Student: The site on bacterial large ribosomal subunit protein uL24 has an exposed phenylalanine on a strand, close to an arginine. How does a 64-residue minibinder sit against it?

Target: MFVKTTDRVRVIAGKDKGKEGVVTRVFPKNNHVIVKGINMVKKHQKPTQDNPQGSVTDVEAPIDASNIQLLDPKDGKPTRVGYKEVDGKKVRYAKKSGQTIEYAAPAEDAKDDKKSAKDDK

Starting binder: SYEYEYFMQLVFEFYERYDEVPSNEVFRLIERLQRGGLSRRERRRIARELRRLMRRAFREAARQ

The predicted pose of the binder on its target:
Amino acid sequence: MFVKTTDRVRVIAGKDKGKEGVVTRVFPKNNHVIVKGINMVKKHQKPTQDNPQGSVTDVEAPIDASNIQLLDPKDGKPTRVGYKEVDGKKVRYAKKSGQTIEYAAPAEDAKDDKKSAKDDK
Amino acid sequence: SYEYEYFMQLVFEFYERYDEVPSNEVFRLIERLQRGGLSRRERRRIARELRRLMRRAFREAARQ
Repeated sequence: MFVKTTDRVRVIAGKDKGKEGVVTRVFPKNNHVIVKGINMVKKHQKPTQDNPQGSVTDVEAPIDASNIQLLDPKDGKPTRVGYKEVDGKKVRYAKKSGQTIEYAAPAEDAKDDKKSAKDDK
Repeated sequence: SYEYEYFMQLVFEFYERYDEVPSNEVFRLIERLQRGGLSRRERRRIARELRRLMRRAFREAARQ
């Protein structure tokens, strides 16, 4: 995907048009992302041992990545994403500024597959 | 609406269980429920299709 976790993005369509946030999760298979503060919905939690009353919380729901623009890390303005090869490595760059996009770490150093909460079992 | 909240809870349940999201058609139908302005008949049709899609999604994910 053109967007990775930690990227800053702006929403260009829907109820959150014009809002900005940081990408916290990507779903490459479905071209969806979770952006902090964007597409807020109420999640109803049933009573559990730790929360016998249950609760209602606000959480970010996934949005379609076609509805966002990447923000240039240098000036925070929307940019289209280009790709170039540096020393055999494919890197992203901001087409408007020509600056390399450094939000995402190099893939070989990014050993963070999502070990998210599913490991608690 | 009641239908909107119900199906969003199913999406969260699916995500929590399988670390995945359902198809884009699910999201499109949920958005139609959220917008409102639908007849009772149309809301029932959309809810029926959402139940079918989510049932299929859970079934297919459980087989993996």

Tutor: The binder's Tyr15, in its first helix, and Val21, in the following loop, rest on that residue, target Phe27. The first helix also runs along target Val41 to His44, while the second meets target His32 and Pro62. All structures and binding outcomes here are computed, not measured.

Student: What is the expected effect of Gln9Trp on binding?

Tutor: It is expected to diminish binding. Gln9, in the first helix, hydrogen-bonds to the backbone of target Lys42 and His44. The mutant has no reliable pose, but a bulky indole probably cannot reproduce the amide's bonds.

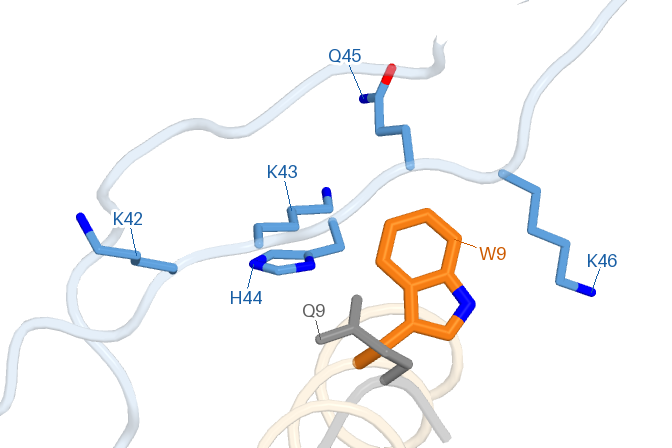
Gln9Trp beside target Lys42 to Lys46, with the old side chain gray, the new one orange and target residues blue. Throughout, dashed lines are the polar contacts of just the one model drawn; a bond that most other predictions lack is treated as absent in the text.

Student: Is Asp19Gly likely to make the binder stickier?

Tutor: No, it is predicted to be less sticky. Asp19, in the binder's loop, forms a salt bridge with target Arg25. Glycine removes the charge and adds flexibility, either of which may explain why the mutant cannot be placed confidently.

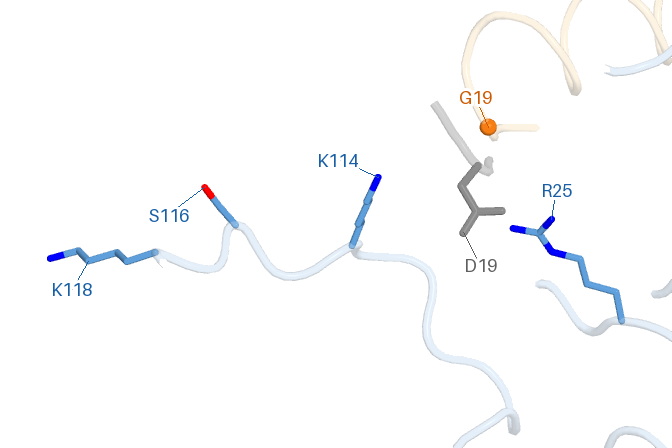
Asp19Gly, with target residues including Arg25.

Student: Is the mutant with Glu16Phe, Glu20Trp and Val21Glu better, worse or the same as the parent sequence?

Tutor: Worse, by prediction, and its pose is uncertain. It gives up Glu16's salt bridge to target Lys43 and puts a charge where Val21 meets target Phe27 and Pro62. Glu20 only grazes the target, but no single mutation can be blamed.

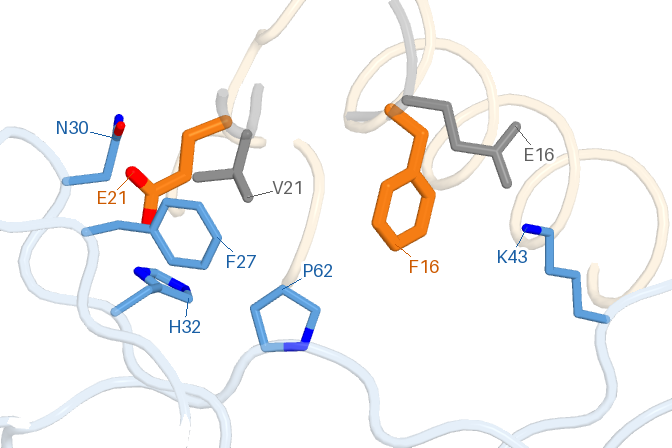
Val21Glu and Glu16Phe laid onto the parent pose, with target Phe27, Lys43 and Pro62.

Student: Is combining Gln9Arg, Glu20Gln and Phe27Tyr neutral for binding?

Tutor: No, it is predicted to be detrimental. The binder's own Phe27, in the second helix, lies against target His32 and Pro62. An added hydroxyl may fit poorly there, or arginine may forfeit Gln9's backbone bonds. Without a dependable pose, both remain guesses.

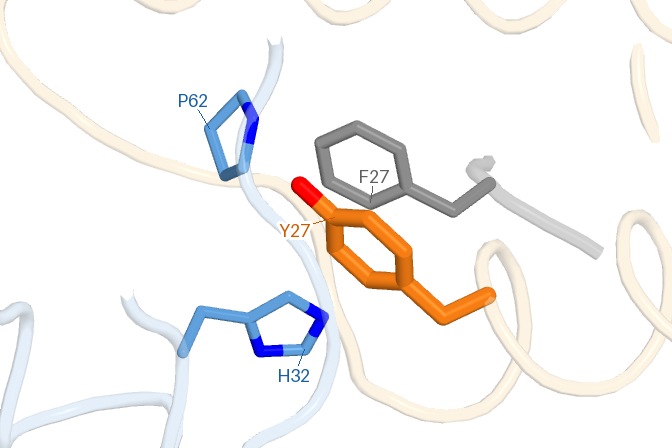
Binder Phe27Tyr beside target His32 and Pro62.

Student: Do Glu5Met, Asp19Glu and Glu20Tyr together raise binding?

Tutor: They don't; they lower predicted binding, and no clear pose emerges. Glu5 and Glu20 sit at the fringe of the interface. Asp19Glu keeps the charge facing target Arg25, so side-chain length may matter, though this mutant doesn't isolate it.

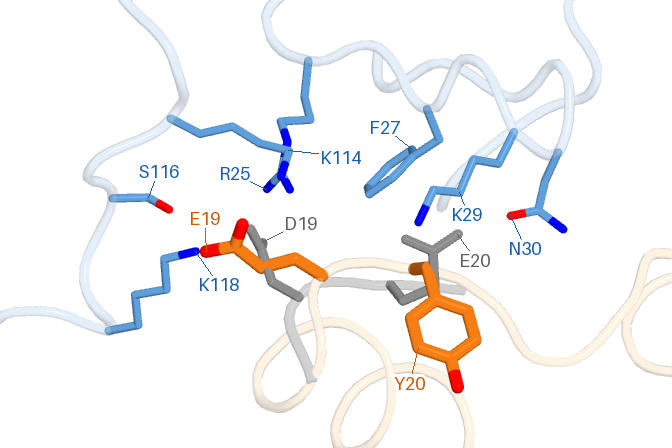
Asp19Glu and Glu20Tyr laid onto the parent pose, with target Arg25, Lys29 and Asn30.

Student: What do Glu5Met, Gln9Leu and Phe27Met do to the interaction?

Tutor: They are predicted to loosen it. Leucine's side chain cannot hydrogen-bond to the target backbone, and methionine lacks the flat ring that meets target His32 and Pro62. Either could contribute, but the new contacts are unresolved.

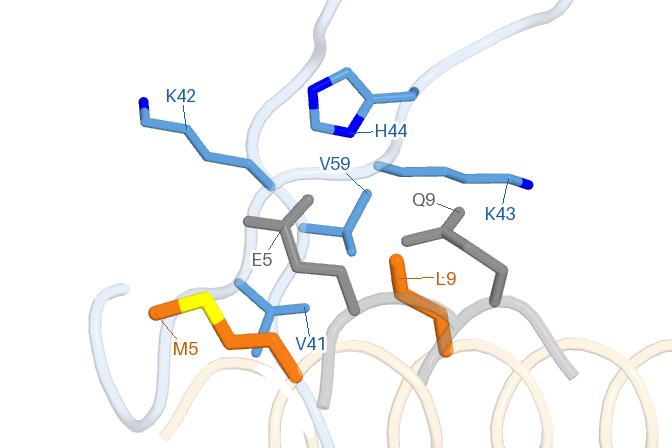
Gln9Leu and Glu5Met beside target Val41 to His44 and Val59.

Student: What effect should I expect from Asp19Tyr?

Tutor: It is expected to weaken binding. The pose is uncertain, but tyrosine, like glycine, cannot form the salt bridge with target Arg25. With both a large and a tiny replacement faring worse, the carboxylate probably matters.

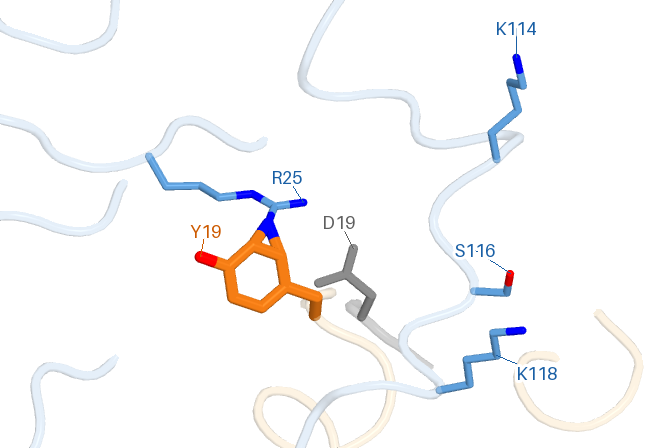
Asp19Tyr, with target residues including Arg25.

Student: Is Phe12Tyr likely to make the binder stickier?

Tutor: Yes, it is predicted to be far stickier, and this becomes the parent sequence. Phe12, in the first helix, rests on target Val41, Lys43 and Val59, whereas tyrosine lies against Val59 and Glu60.

Nearby, binder Tyr4 gains a hydrogen bond to target Asn39, and Met8 reaches target Ala61. Gln9 moves from target Lys43 and His44 toward Val41, losing its bond to the His44 backbone. The gain may come from this rearrangement, since the new hydroxyl shows no hydrogen bond to the target.

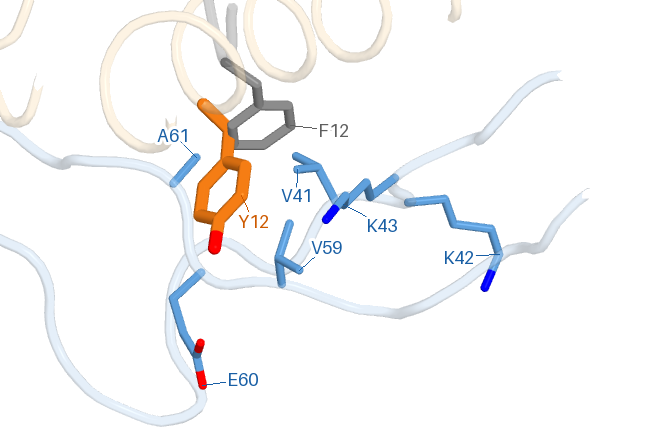
Phe12Tyr among target Val41, Lys43, Val59 and Glu60.

Student: Is the mutant with Tyr4Phe, Tyr12Phe and Val21Leu better, worse or the same?

Tutor: Better, by prediction, and it becomes the parent sequence. Phe4 trades the hydrogen bond to target Asn39 for nonpolar contact with Val41. Phe12 returns to target Val41, Lys43 and Val59. Leu21 keeps valine's contacts with target Phe27, Asn30 and Pro62, and also reaches His32.

Gln9 regains its bond to the target His44 backbone and Tyr15 hydrogen-bonds to target Arg25, while Met8 leaves target Ala61 and Gln9 stops leaning on Val41 and Lys42. Fuller nonpolar packing plausibly helps, but the credit belongs to the combination.

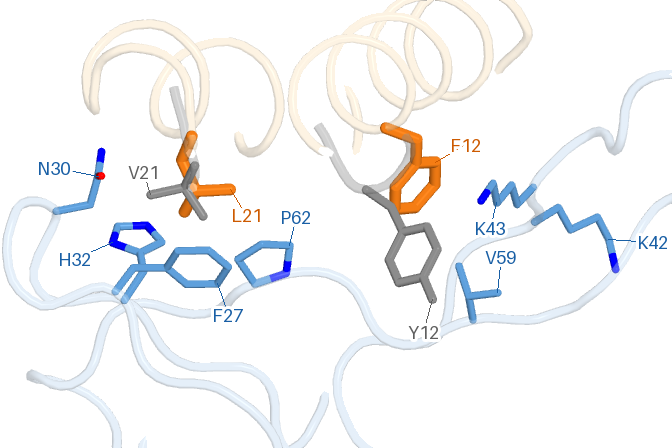
Tyr12Phe and Val21Leu, with target Phe27, His32, Lys43, Val59 and Pro62.

Student: Is Pro22Tyr a neutral change?

Tutor: No, it is predicted to be strongly detrimental. Tyrosine keeps this loop position's backbone hydrogen bond to target Asn30, and Leu21 gains one too. However, binder Asn24 loses its hydrogen bonds and packing with Asn30. Proline's rigidity may position the start of the second helix.

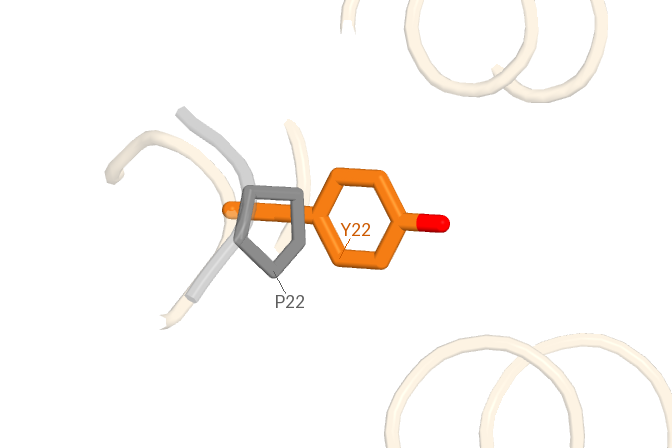
Pro22Tyr, with no target residue close enough to be drawn.

Student: Does Met8Lys raise binding?

Tutor: It doesn't; predicted binding falls sharply. Met8, in the first helix, covers target Val41. The mutant has no trustworthy pose, but a charged amine is probably a poor partner for that nonpolar side chain.

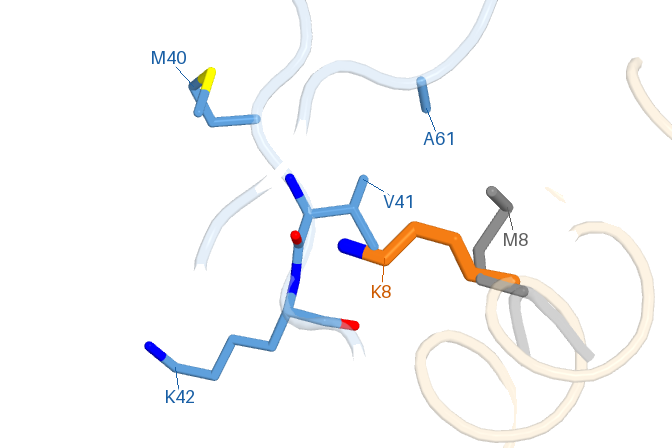
Met8Lys laid onto the parent pose, with target Met40, Val41, Lys42 and Ala61.

Student: What do Phe4Tyr, Gln9Glu and Leu21Val do to the interaction?

Tutor: They loosen it greatly in the prediction, leaving the pose unresolved. Two mutations reverse changes that brought contact with target Val41 and His32. The third replaces Gln9's amide with a carboxylate, which cannot donate a hydrogen bond to the target backbone. Their shares cannot be separated.

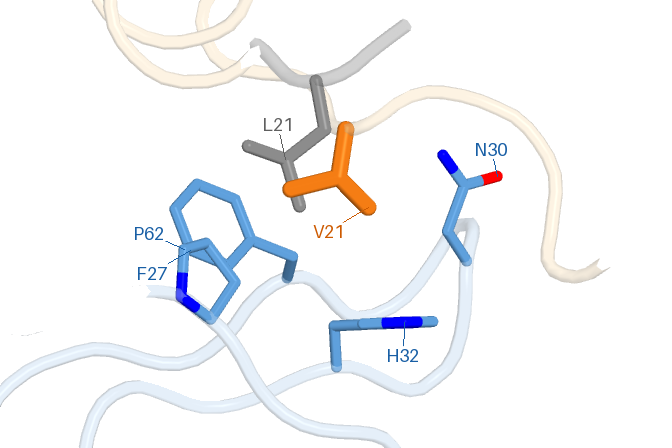
Leu21Val among target Phe27, Asn30, His32 and Pro62.

Student: What is the expected effect of Leu21Lys?

Tutor: It is expected to diminish binding greatly. Leu21 nestles among the rings of target Phe27, His32 and Pro62. Burying a charge there is probably costly, although the lysine cannot be placed reliably.

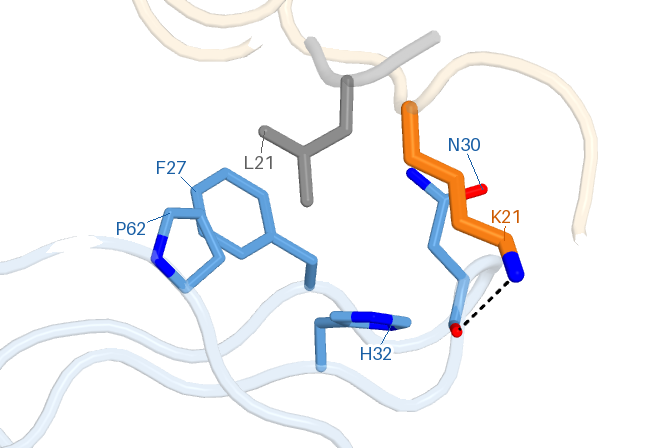
Leu21Lys among target Phe27, Asn30, His32 and Pro62.

Student: Is Met8Ser likely to make the binder stickier?

Tutor: No, it is predicted to be far less sticky. Serine hardly reaches target Val41, and Tyr15 loses its hydrogen bond to target Arg25. Together with the lysine mutant, this suggests position 8 needs both length and nonpolar character.

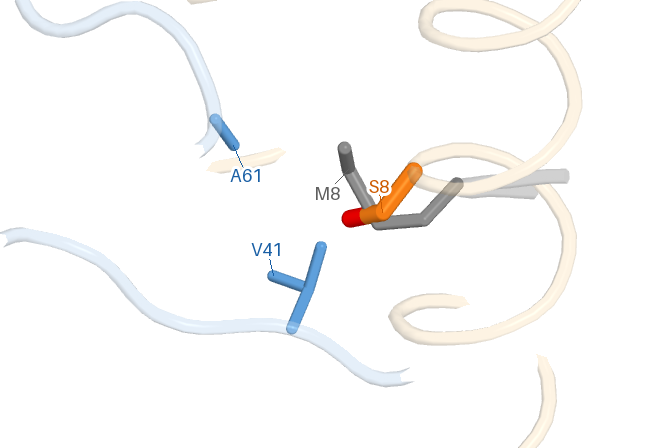
Met8Ser beside target Val41 and Ala61.

Student: How does the mutant with Glu13Asp, Glu16Leu and Phe27Ser compare with the parent sequence?

Tutor: It is predicted to be far worse, with no convincing pose. Glu13 only brushes target Lys46, so the likelier causes are losing Glu16's salt bridge to target Lys43 and losing the ring against target His32 and Pro62.

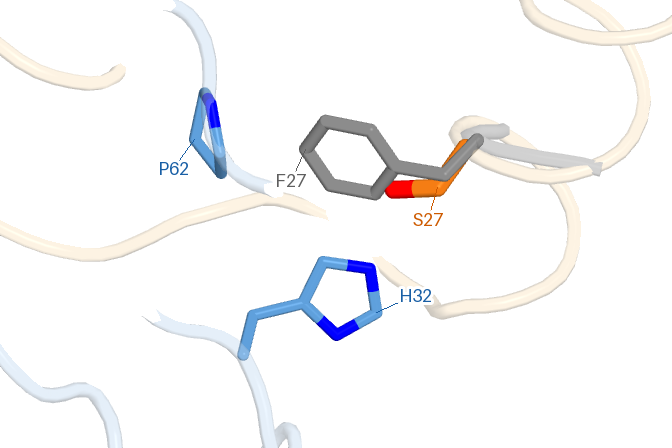
Binder Phe27Ser laid onto the parent pose, with target His32 and Pro62.

Student: Are Glu5Arg, Glu16Tyr and Phe27Ser neutral together?

Tutor: No, they are predicted to be highly detrimental. The same salt bridge and ring are removed, and arginine brings positive charge near target Lys42. Any of these could contribute, and the pose is too uncertain to say which.

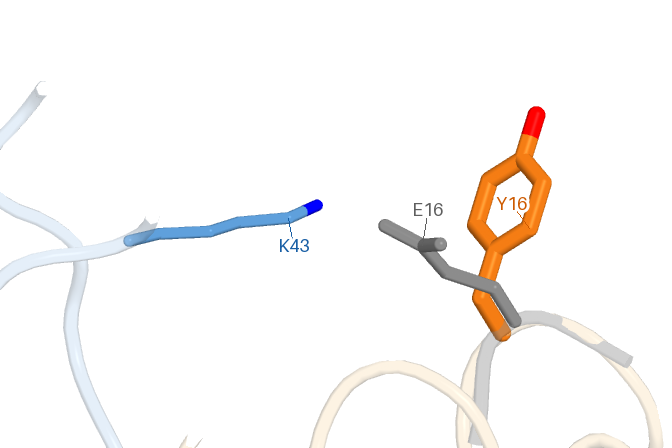
Glu16Tyr laid onto the parent pose, with target Lys43.

Student: Does Pro22Val raise binding?

Tutor: It doesn't; it greatly lowers predicted binding. No pose is dependable, so the fate of the backbone bond to target Asn30 is unknown. Valine, like tyrosine, lacks proline's backbone-closing ring, which again points to loop shape.

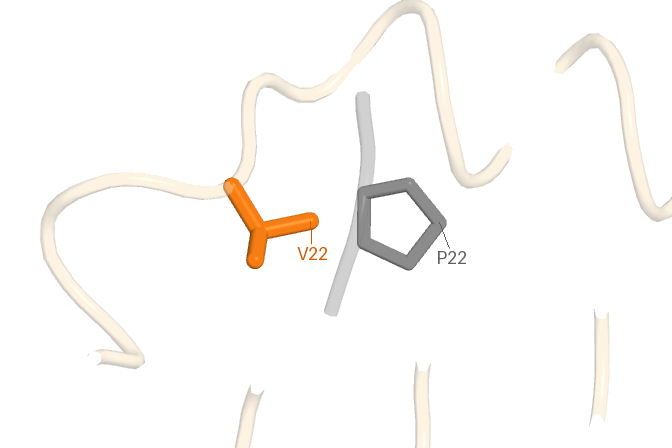
Pro22Val, with no target residue near enough to be shown.

Student: Which sequence ranks best overall?

Tutor: The one carrying Tyr4Phe and Val21Leu, with Phe12 restored. It is predicted to bind far better than the start.

Final binder: SYEFEYFMQLVFEFYERYDELPSNEVFRLIERLQRGGLSRRERRRIARELRRLMRRAFREAARQ

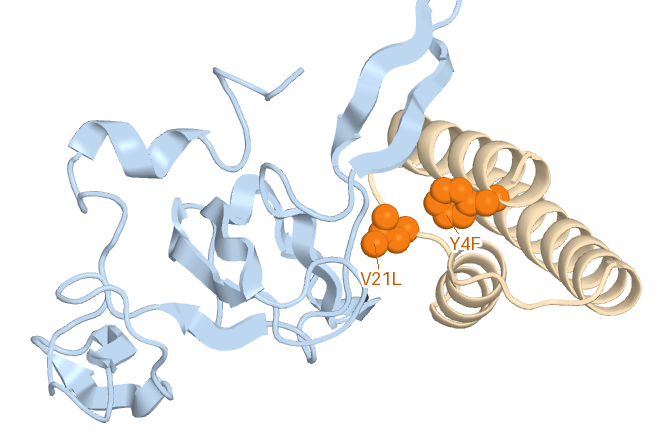
The final complex, with the target pale blue, the binder pale orange, and the Tyr4Phe and Val21Leu side chains as orange spheres.

Student: So what does this target want from a binder?

Tutor: The predictions favor nonpolar cover on two patches. Binder Phe4, Met8 and Phe12 gather around target Val41, though tyrosine at 12 also does well in the starting background. Binder Tyr15, Leu21 and Phe27 cover the patch formed by target Phe27, His32, Ile34 and Pro62.

Around these, they favor an amide at 9 for the target backbone, Glu16 and Asp19 opposite target Lys43 and Arg25, and Pro22 and Asn24 engaging target Asn30. The support for Glu16 and binder Phe27 comes from combined mutations, and that for Tyr15 and Asn24 from contacts alone. They disfavor lysine at 8 or 21, a small polar residue at 8, a bulky ring at 9, removing the salt-bridging acids, and replacing the loop proline.